# Fitting a minibinder to a Bacteroides fragilis TetR/AcrR family regulator

This site poses a mixed chemical problem: a helical surface of aromatic and aliphatic side chains needs covering, while the arginines, lysine and acidic residues around it need polar partners or water. The target is a TetR/AcrR family transcriptional regulator from Bacteroides fragilis, possibly a single domain of it.

Target sequence: MDMEQVCDMAVALFRHQGIRATRMEDVRMSLDISKDVFYGAFPDKEALLWECIQSEIKREEEVIERLRLRMGSPLKFIIKLYSHSMRYFGSFHVSFFRDLRRYPRCHAELNRPYCNIEDEI

The 94-residue starting binder: SKKKKKKKELLEKLKEKLEEKVEALEEAIEEGEDDEDDEAQEIVGLASVIAKFLKIIAKLISKLIKKVPDVNFSDEEYDEEIEALEAAIEELDN

Here is the predicted structure of the unmutated complex.
Amino acid sequence: MDMEQVCDMAVALFRHQGIRATRMEDVRMSLDISKDVFYGAFPDKEALLWECIQSEIKREEEVIERLRLRMGSPLKFIIKLYSHSMRYFGSFHVSFFRDLRRYPRCHAELNRPYCNIEDEI
Amino acid sequence: SKKKKKKKELLEKLKEKLEEKVEALEEAIEEGEDDEDDEAQEIVGLASVIAKFLKIIAKLISKLIKKVPDVNFSDEEYDEEIEALEAAIEELDN
């Protein structure tokens, strides 16, 4: 089972319709994964959501690092970070943020990439 | 000198705008946190993420303000970029 492929499929659904409207069976069947394999890896929706958020955060950290290296100054970095991150948050339907409130650990994790940046300035 | 003071003033103004938006977002969260309506919950959920993000941006700007005496701000383009960011923050949907 390709974990990145699973997270990408699930995130695509979360992005357009939120978490409540996305069934774990929708993700499993879309990728033709057996029930034993899929539910062995993801016992519940929170487990799937957590892995998806970790995958998204890893990608955002890579983007942020590239911005930091390419911008010649801290000010330009902050400006580009703002515009990039606001565009990223805006790419999700607002129902995603509504539904995420039921998963406070996952909800708080979305900001983790930005918390580490203070040490690098 | 005069350029450094101007840059510091622009950064202070930007930080103040961010803090004003954070306060507005925190008020929206408080008003909506007990409201079971889907639109209220959408606002609270999004505002919570954005408020935390804006707080981080404000802290980064605060660190930059402290470094202004030691940093060369010789590029006039920064003034325009700061003003563009301020305008984008003003348009933030609450």
């Amino acid at each position: 089972m390709d974990m990145e492929q699973v997270c990408d499929m699930a995130v695509a659904l979360f992005r357009h319709q939120g978490i409540r409207a996305t069934r774990m069976e929708d993700v499993r069947m879309s990728l033709d994964i057996s029930k034993d394999v899929f539910y062995g890896a993801f016992p519940d929706k929170e487990a799937l959501l957590w892995e998806c958020i970790q995958s998204e955060i890893k990608r955002e950290e890579e983007v942020i690092e590239r911005l930091r290296l390419r911008m010649g100054s801290p000010l330009k970095f902050i400006i580009k970070l703002y515009s990039h991150s606001m565009r990223y948050f805006g790419s999700f339907h607002v129902s995603f943020f509504r539904d995420l409130r039921r998963y406070p650990r996952c909800h708080a994790e979305l900001n983790r990439p930005y918390c580490n940046i203070e040490d690098e300035i | 000198s005069k350029k450094k003071k101007k840059k510091k003033e622009l950064l202070e103004k930007l930080k103040e705008k961010l803090e004003e938006k954070v306060e507005a977002l925190e008020e929206a969260i408080e008003e909506g946190e007990d409201d079971e309506d889907d639109e209220a919950q959408e606002i609270v959920g999004l505002a919570s993420v954005i408020a935390k993000f804006l707080k981080i941006i404000a802290k980064l700007i605060s660190k930059l303000i402290k470094k202004v005496p030691d940093v060369n701000f010789s590029d006039e383009e920064y003034d325009e970029e700061i003003e563009a960011l301020e305008a984008a923050i003003e348009e933030l949907d609450n």

Nothing here was measured; all structures and outcomes come from computational prediction.

The binder meets the target mainly through helix 2, with support from helix 3. Each trial is compared with the parent sequence, the best design up to that point. Edited residues belong to the binder, and the partners they touch belong to the target.

## 1. E33A and D38E

Glu33 in helix 1 grazes Arg101, while Asp38 in helix 2 forms salt bridges with Arg20 and Arg98. In this variant, predicted recognition of the target is intact, and the parent sequence stays. Glu38 keeps both bridges, suggesting either acid serves, and Ala33 makes a backbone hydrogen bond to Arg101.

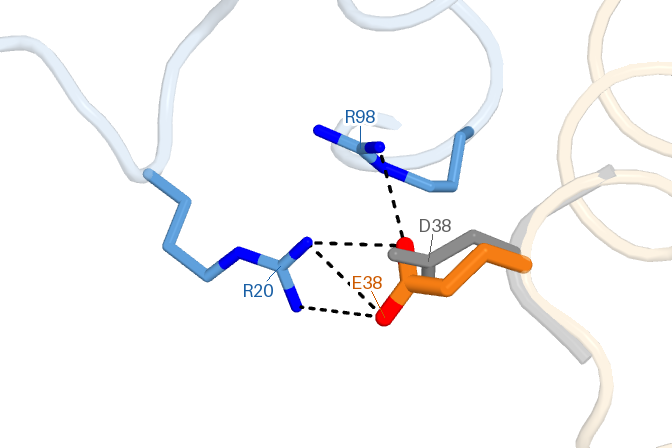
D38E beside target Arg20 and Arg98, with the old side chain gray, the new one orange and target residues blue. Dashes in these pictures mark polar contacts in a single prediction; the discussion ignores those that don't recur across predictions.

## 2. Q41E and E42Y

In helix 2, Gln41 hydrogen-bonds to Arg101, and Glu42 lies against Val94 and pairs with Arg98. Predicted affinity following these edits turns out lower. Glu41 pairs with Arg102 instead, and Tyr42 rests on Val94 and Phe97. The new contacts apparently cannot replace the lost polar links.

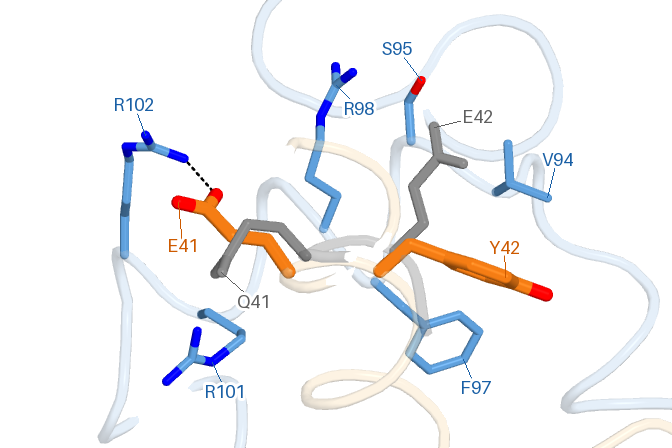
Q41E and E42Y near target Val94, Phe97, Arg98, Arg101 and Arg102.

## 3. E42D and K52E

Glu42 both leans on Arg98 and pairs with its charge; Lys52 in helix 2 skims Ala108 and Asn111. Binding is expected to decrease. Asp42 keeps the salt bridge but loses the packing against Arg98, Glu52 only brushes Asn111, and backbone hydrogen bonds to target His107 and Asn111 disappear. Either the shorter acid or the charge reversal could be responsible.

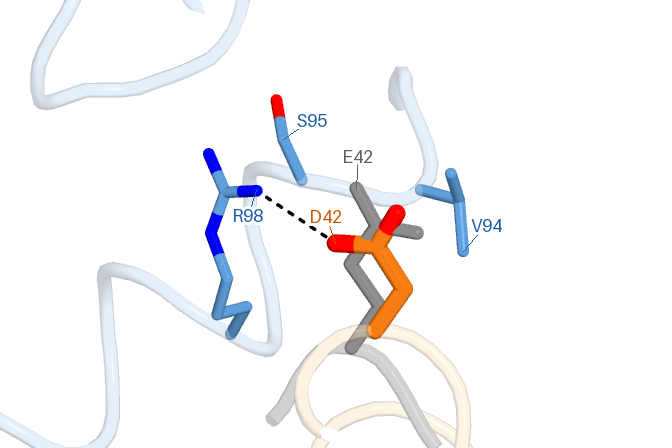
E42D with target Val94, Ser95 and Arg98.

## 4. S48Y and F53K

Midway along helix 2, Ser48 grazes His107, and Phe53 nestles among Tyr82, Ser85, Met86, Phe89 and Tyr114. The variant shows much poorer predicted binding. Tyr48 gains His107 and Ala108, but Lys53 loses Tyr82, Ser85 and Met86. A charge in this largely nonpolar pocket is the likelier cost.

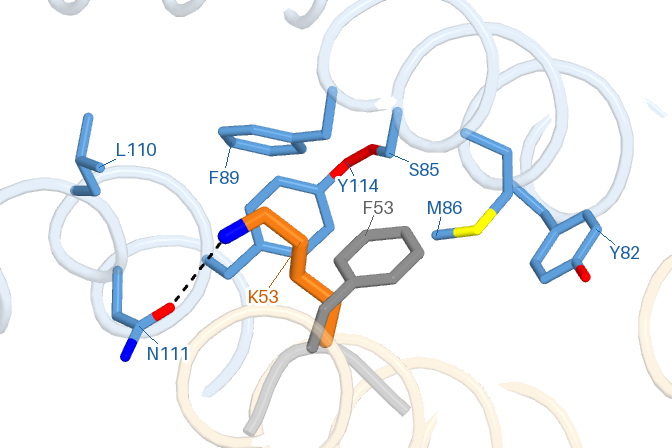
F53K among target Tyr82, Ser85, Met86, Phe89 and Tyr114.

## 5. V44Q, F53N and E81W

Val44 in helix 2 rests against Arg101, Phe53 fills its pocket, and Glu81 in helix 3 skims Lys76 and Ile79. Modelled recognition is far poorer. Gln44 hardly reaches Arg101, while Trp81 covers Leu75 and Ile79. Asn53 hydrogen-bonds to Ser85 and touches Phe89, but probably leaves too much of the pocket empty.

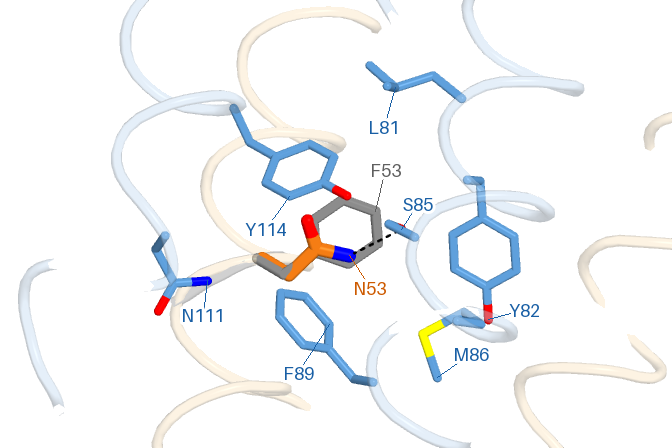
F53N among target Tyr82, Ser85, Met86, Phe89 and Tyr114.

## 6. L18H, I57M and E91V

Ile57 in helix 2 touches Leu81; Leu18 in helix 1 and Glu91 in helix 3 have no lasting partner. Predicted affinity turns out higher, and all three edits enter the parent sequence. Met57 spans Ile78, Leu81 and Tyr82, while His18 and Val91 just brush Tyr82. Methionine's flexible reach plausibly helps, though its effect is not isolated.

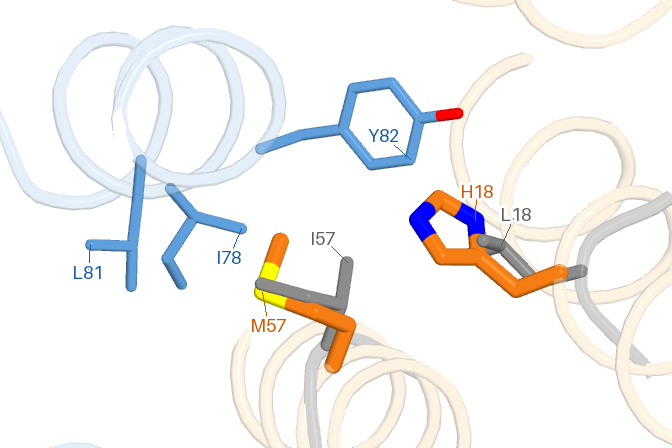
I57M and L18H with target Ile78, Leu81 and Tyr82.

## 7. L11H and F53L

Leu11 in helix 1 lies against Leu75, and Phe53 occupies the aromatic pocket. Binding is expected to fall sharply. His11 lets go of the target, and Leu53 retains Ser85, Phe89 and Tyr114 but misses Tyr82 and Met86. Lysine and asparagine missed those too, suggesting the pocket needs a ring's breadth as well as hydrophobicity.

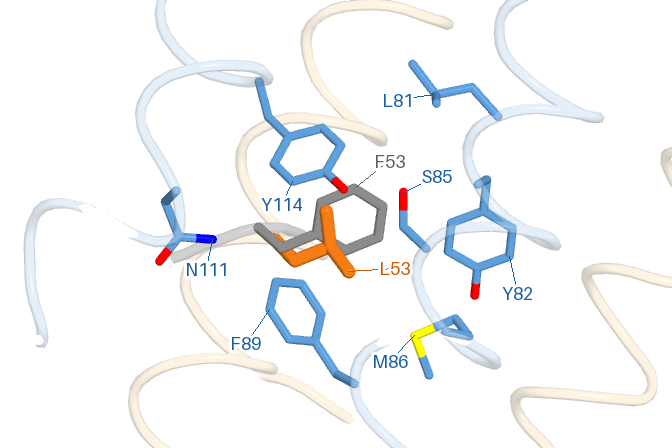
F53L among target Tyr82, Ser85, Met86, Phe89 and Tyr114.

## 8. V44W, L54G and I56V

Along helix 2, Val44 meets Arg101, Leu54 meets Tyr82, and Ile56 meets Tyr114 and Cys115. The variant shows far poorer modelled binding. Trp44 and Gly54 lose their partners, Val56 keeps only Tyr114, and the binder shifts, breaking its Asp38 salt bridges. Glycine may also weaken the helix.

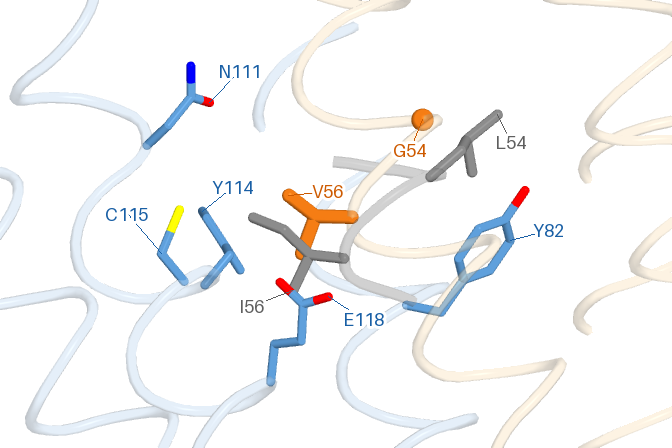
L54G and I56V near target Tyr82, Tyr114 and Cys115.

## 9. L60Y and L64I

Late in helix 2, Leu60 contacts Ile78, Ile117, Glu118 and Ile121, and Leu64 covers Pro74, Leu75 and Ile78. Predicted recognition is poorer. Tyr60 keeps its neighbours and adds hydrogen bonds to the Tyr114 and Cys115 backbone, while Ile64 trades Leu75 for Ile121. Losing Leu75 may matter, but the contacts give no clear explanation.

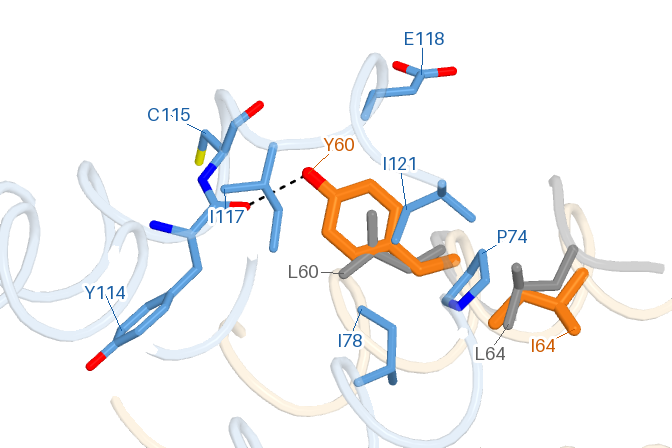
L60Y and L64I with target Pro74, Ile78, Tyr114, Cys115 and Ile121.

## 10. E81D and A84I

On helix 3, Glu81 now rests against Leu75, and Ala84 scarcely reaches Ile79. Computed affinity turns out higher, so both edits join the parent sequence. Asp81 keeps Leu75, and Ile84 settles against Lys76 and Ile79, although binder Leu85 loses Ile79. The larger nonpolar side chain probably fills a gap, but the acid swap may contribute.

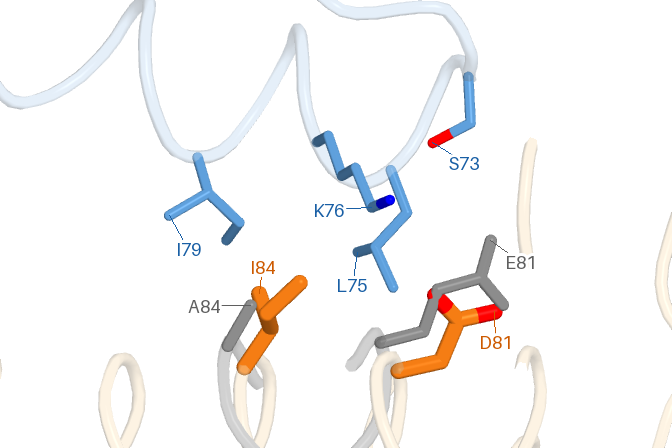
E81D and A84I with target Leu75, Lys76 and Ile79.

## 11. L46Y, K52E and I61M

In helix 2, Leu46 sits against Phe97, Lys52 skims Ala108 and Asn111, and Ile61 grazes Ile78. Binding is expected to decrease. Tyr46 adds Phe89, Glu52 only brushes Asn111, and Met61 loses contact. K52E also accompanied the decline in trial 3, making it a suspect, though such faint contacts explain little.

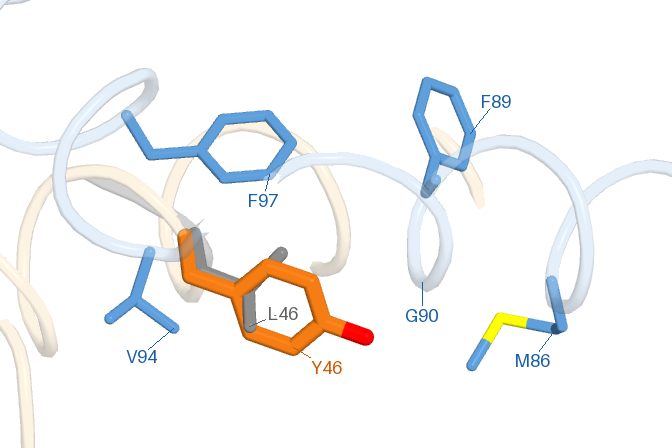
L46Y near target Met86, Phe89 and Phe97.

## 12. L46Y and K59G

Leu46 contacts Phe97, and Lys59 in helix 2 only brushes Glu118. The variant shows essentially unchanged predicted binding, and the parent sequence stays. Tyr46 again adds Phe89, and Gly59 remains marginal. Tyrosine seems tolerated, which points toward K52E or I61M in trial 11.

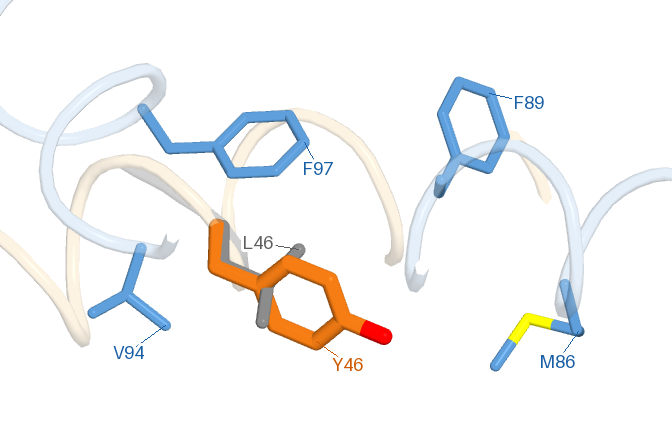
L46Y with target Phe89, Val94 and Phe97.

## 13. L14A and L64H

Leu14 in helix 1 grazes Ile79, while Leu64 covers Pro74, Leu75 and Ile78. Modelled recognition is much poorer. Ala14 loses contact, and His64, like Ile64 earlier, gives up Leu75. A polar ring probably suits this greasy patch badly, though shrinking Leu14 could also loosen the binder's fold.

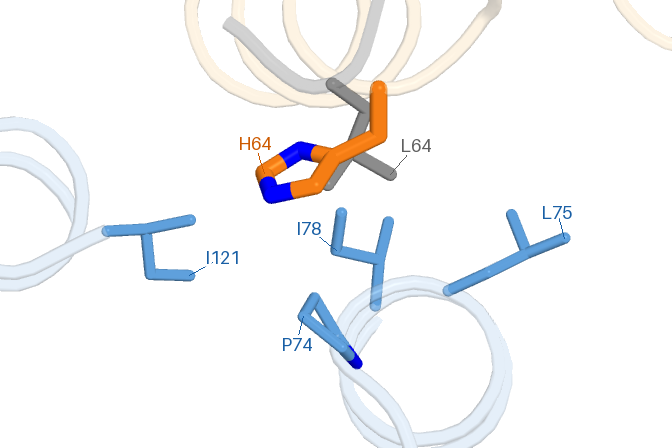
L64H with target Pro74, Leu75 and Ile78.

## 14. E42L and V44Q

Glu42 pairs with Arg98, and Val44 leans on Arg101. Predicted affinity turns out far lower. Leu42 still touches Val94 and Arg98 but cannot form a salt bridge. Gln44 hardly meets Arg101, and binder Gln41 loses its hydrogen bond there. Weakening the hold on both arginines is the likely cost.

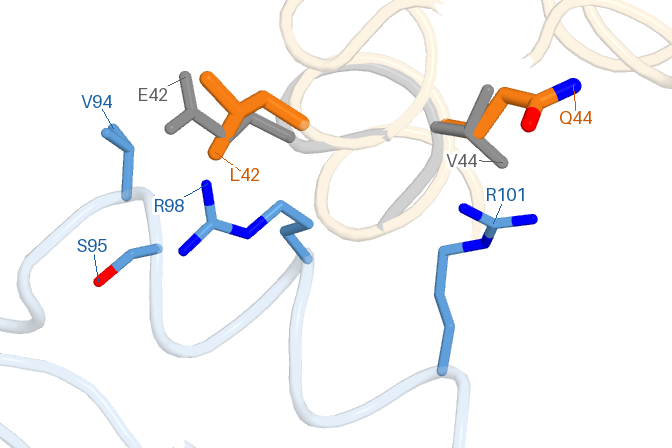
E42L and V44Q with target Val94, Arg98 and Arg101.

## 15. L14V, L46Y and M57V

Leu14 grazes Ile79, Leu46 meets Phe97, and Met57 spans Ile78, Leu81 and Tyr82. Binding is expected to decrease. Val14 loses contact, Tyr46 adds Phe89, and Val57 only skims Ile78. Since tyrosine was tolerated before, the shortened side chains look responsible, most plausibly at position 57.

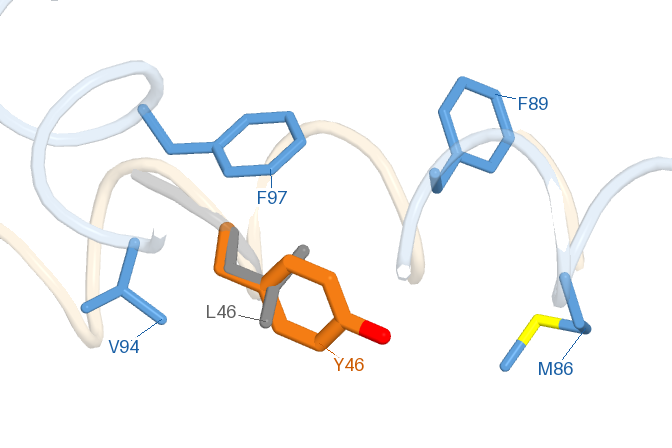
L46Y beside target Met86, Phe89 and Phe97.

## 16. S48K and L54H

Ser48 brushes His107, and Leu54 lies against Tyr82. The variant shows about the same computed binding, so the parent sequence stays. Lys48 reaches His107, and His54 maintains the Tyr82 contact that glycine lost, suggesting that position 54 accepts some polarity if it keeps its bulk.

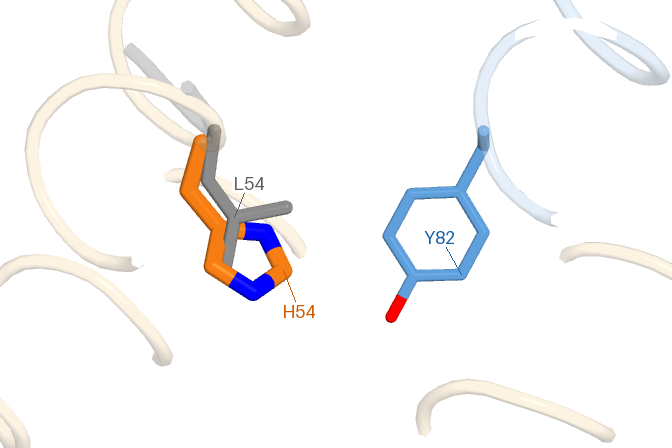
L54H beside target Tyr82.

## 17. L11F and Q41W

Leu11 now only grazes Leu75, while Gln41 lies along Arg98 and hydrogen-bonds to Arg101. Predicted recognition is far poorer. Phe11 presses against Leu75, and Trp41 rests on Arg101, losing both the hydrogen bond and Arg98. That bond also vanished harmlessly in trial 16, so added bulk at either position may be the problem.

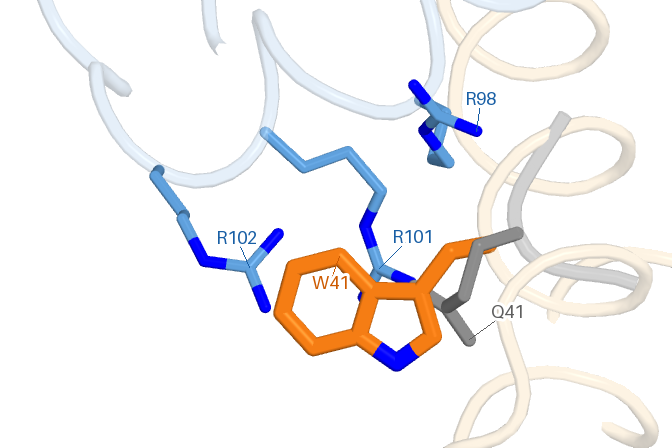
Q41W near target Arg98, Arg101 and Arg102.

## What this target wants

The best design overall comes from trial 10 and carries L18H, I57M, E81D, A84I and E91V. It is predicted to bind far better than the start, with a confidently modelled interface.

Final sequence: SKKKKKKKELLEKLKEKHEEKVEALEEAIEEGEDDEDDEAQEIVGLASVIAKFLKIMAKLISKLIKKVPDVNFSDEEYDEDIEILEAAIEVLDN

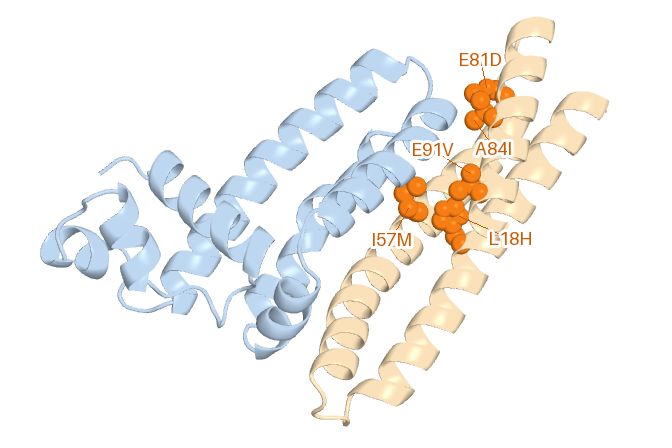
The final complex, with the target pale blue, the binder pale orange and side chains that differ from the start as orange spheres.

Because edits came in groups, individual preferences are inferences. At the centre, the predictions favor binder Phe53 in the pocket of target Tyr82, Met86, Phe89 and Tyr114. Nonpolar side chains should continue the stripe: a long Met57 reaching target Ile78, Leu81 and Tyr82, leucines at 60 and 64, and Ile84 against target Ile79.

Facing target Arg98 and Arg101, the predictions favor either acid at binder position 38, glutamine at 41, glutamate at 42 and a compact valine at 44. Binder Tyr46, Lys48 and His54 appear tolerated, without a predicted gain.

They disfavor smaller or charged replacements for binder Phe53, shortening Met57, glycine at 54, histidine at 64, tryptophan at 41 or 44, and possibly an acid at 52. New contacts at the edges do not appear to make up for losing the central ones.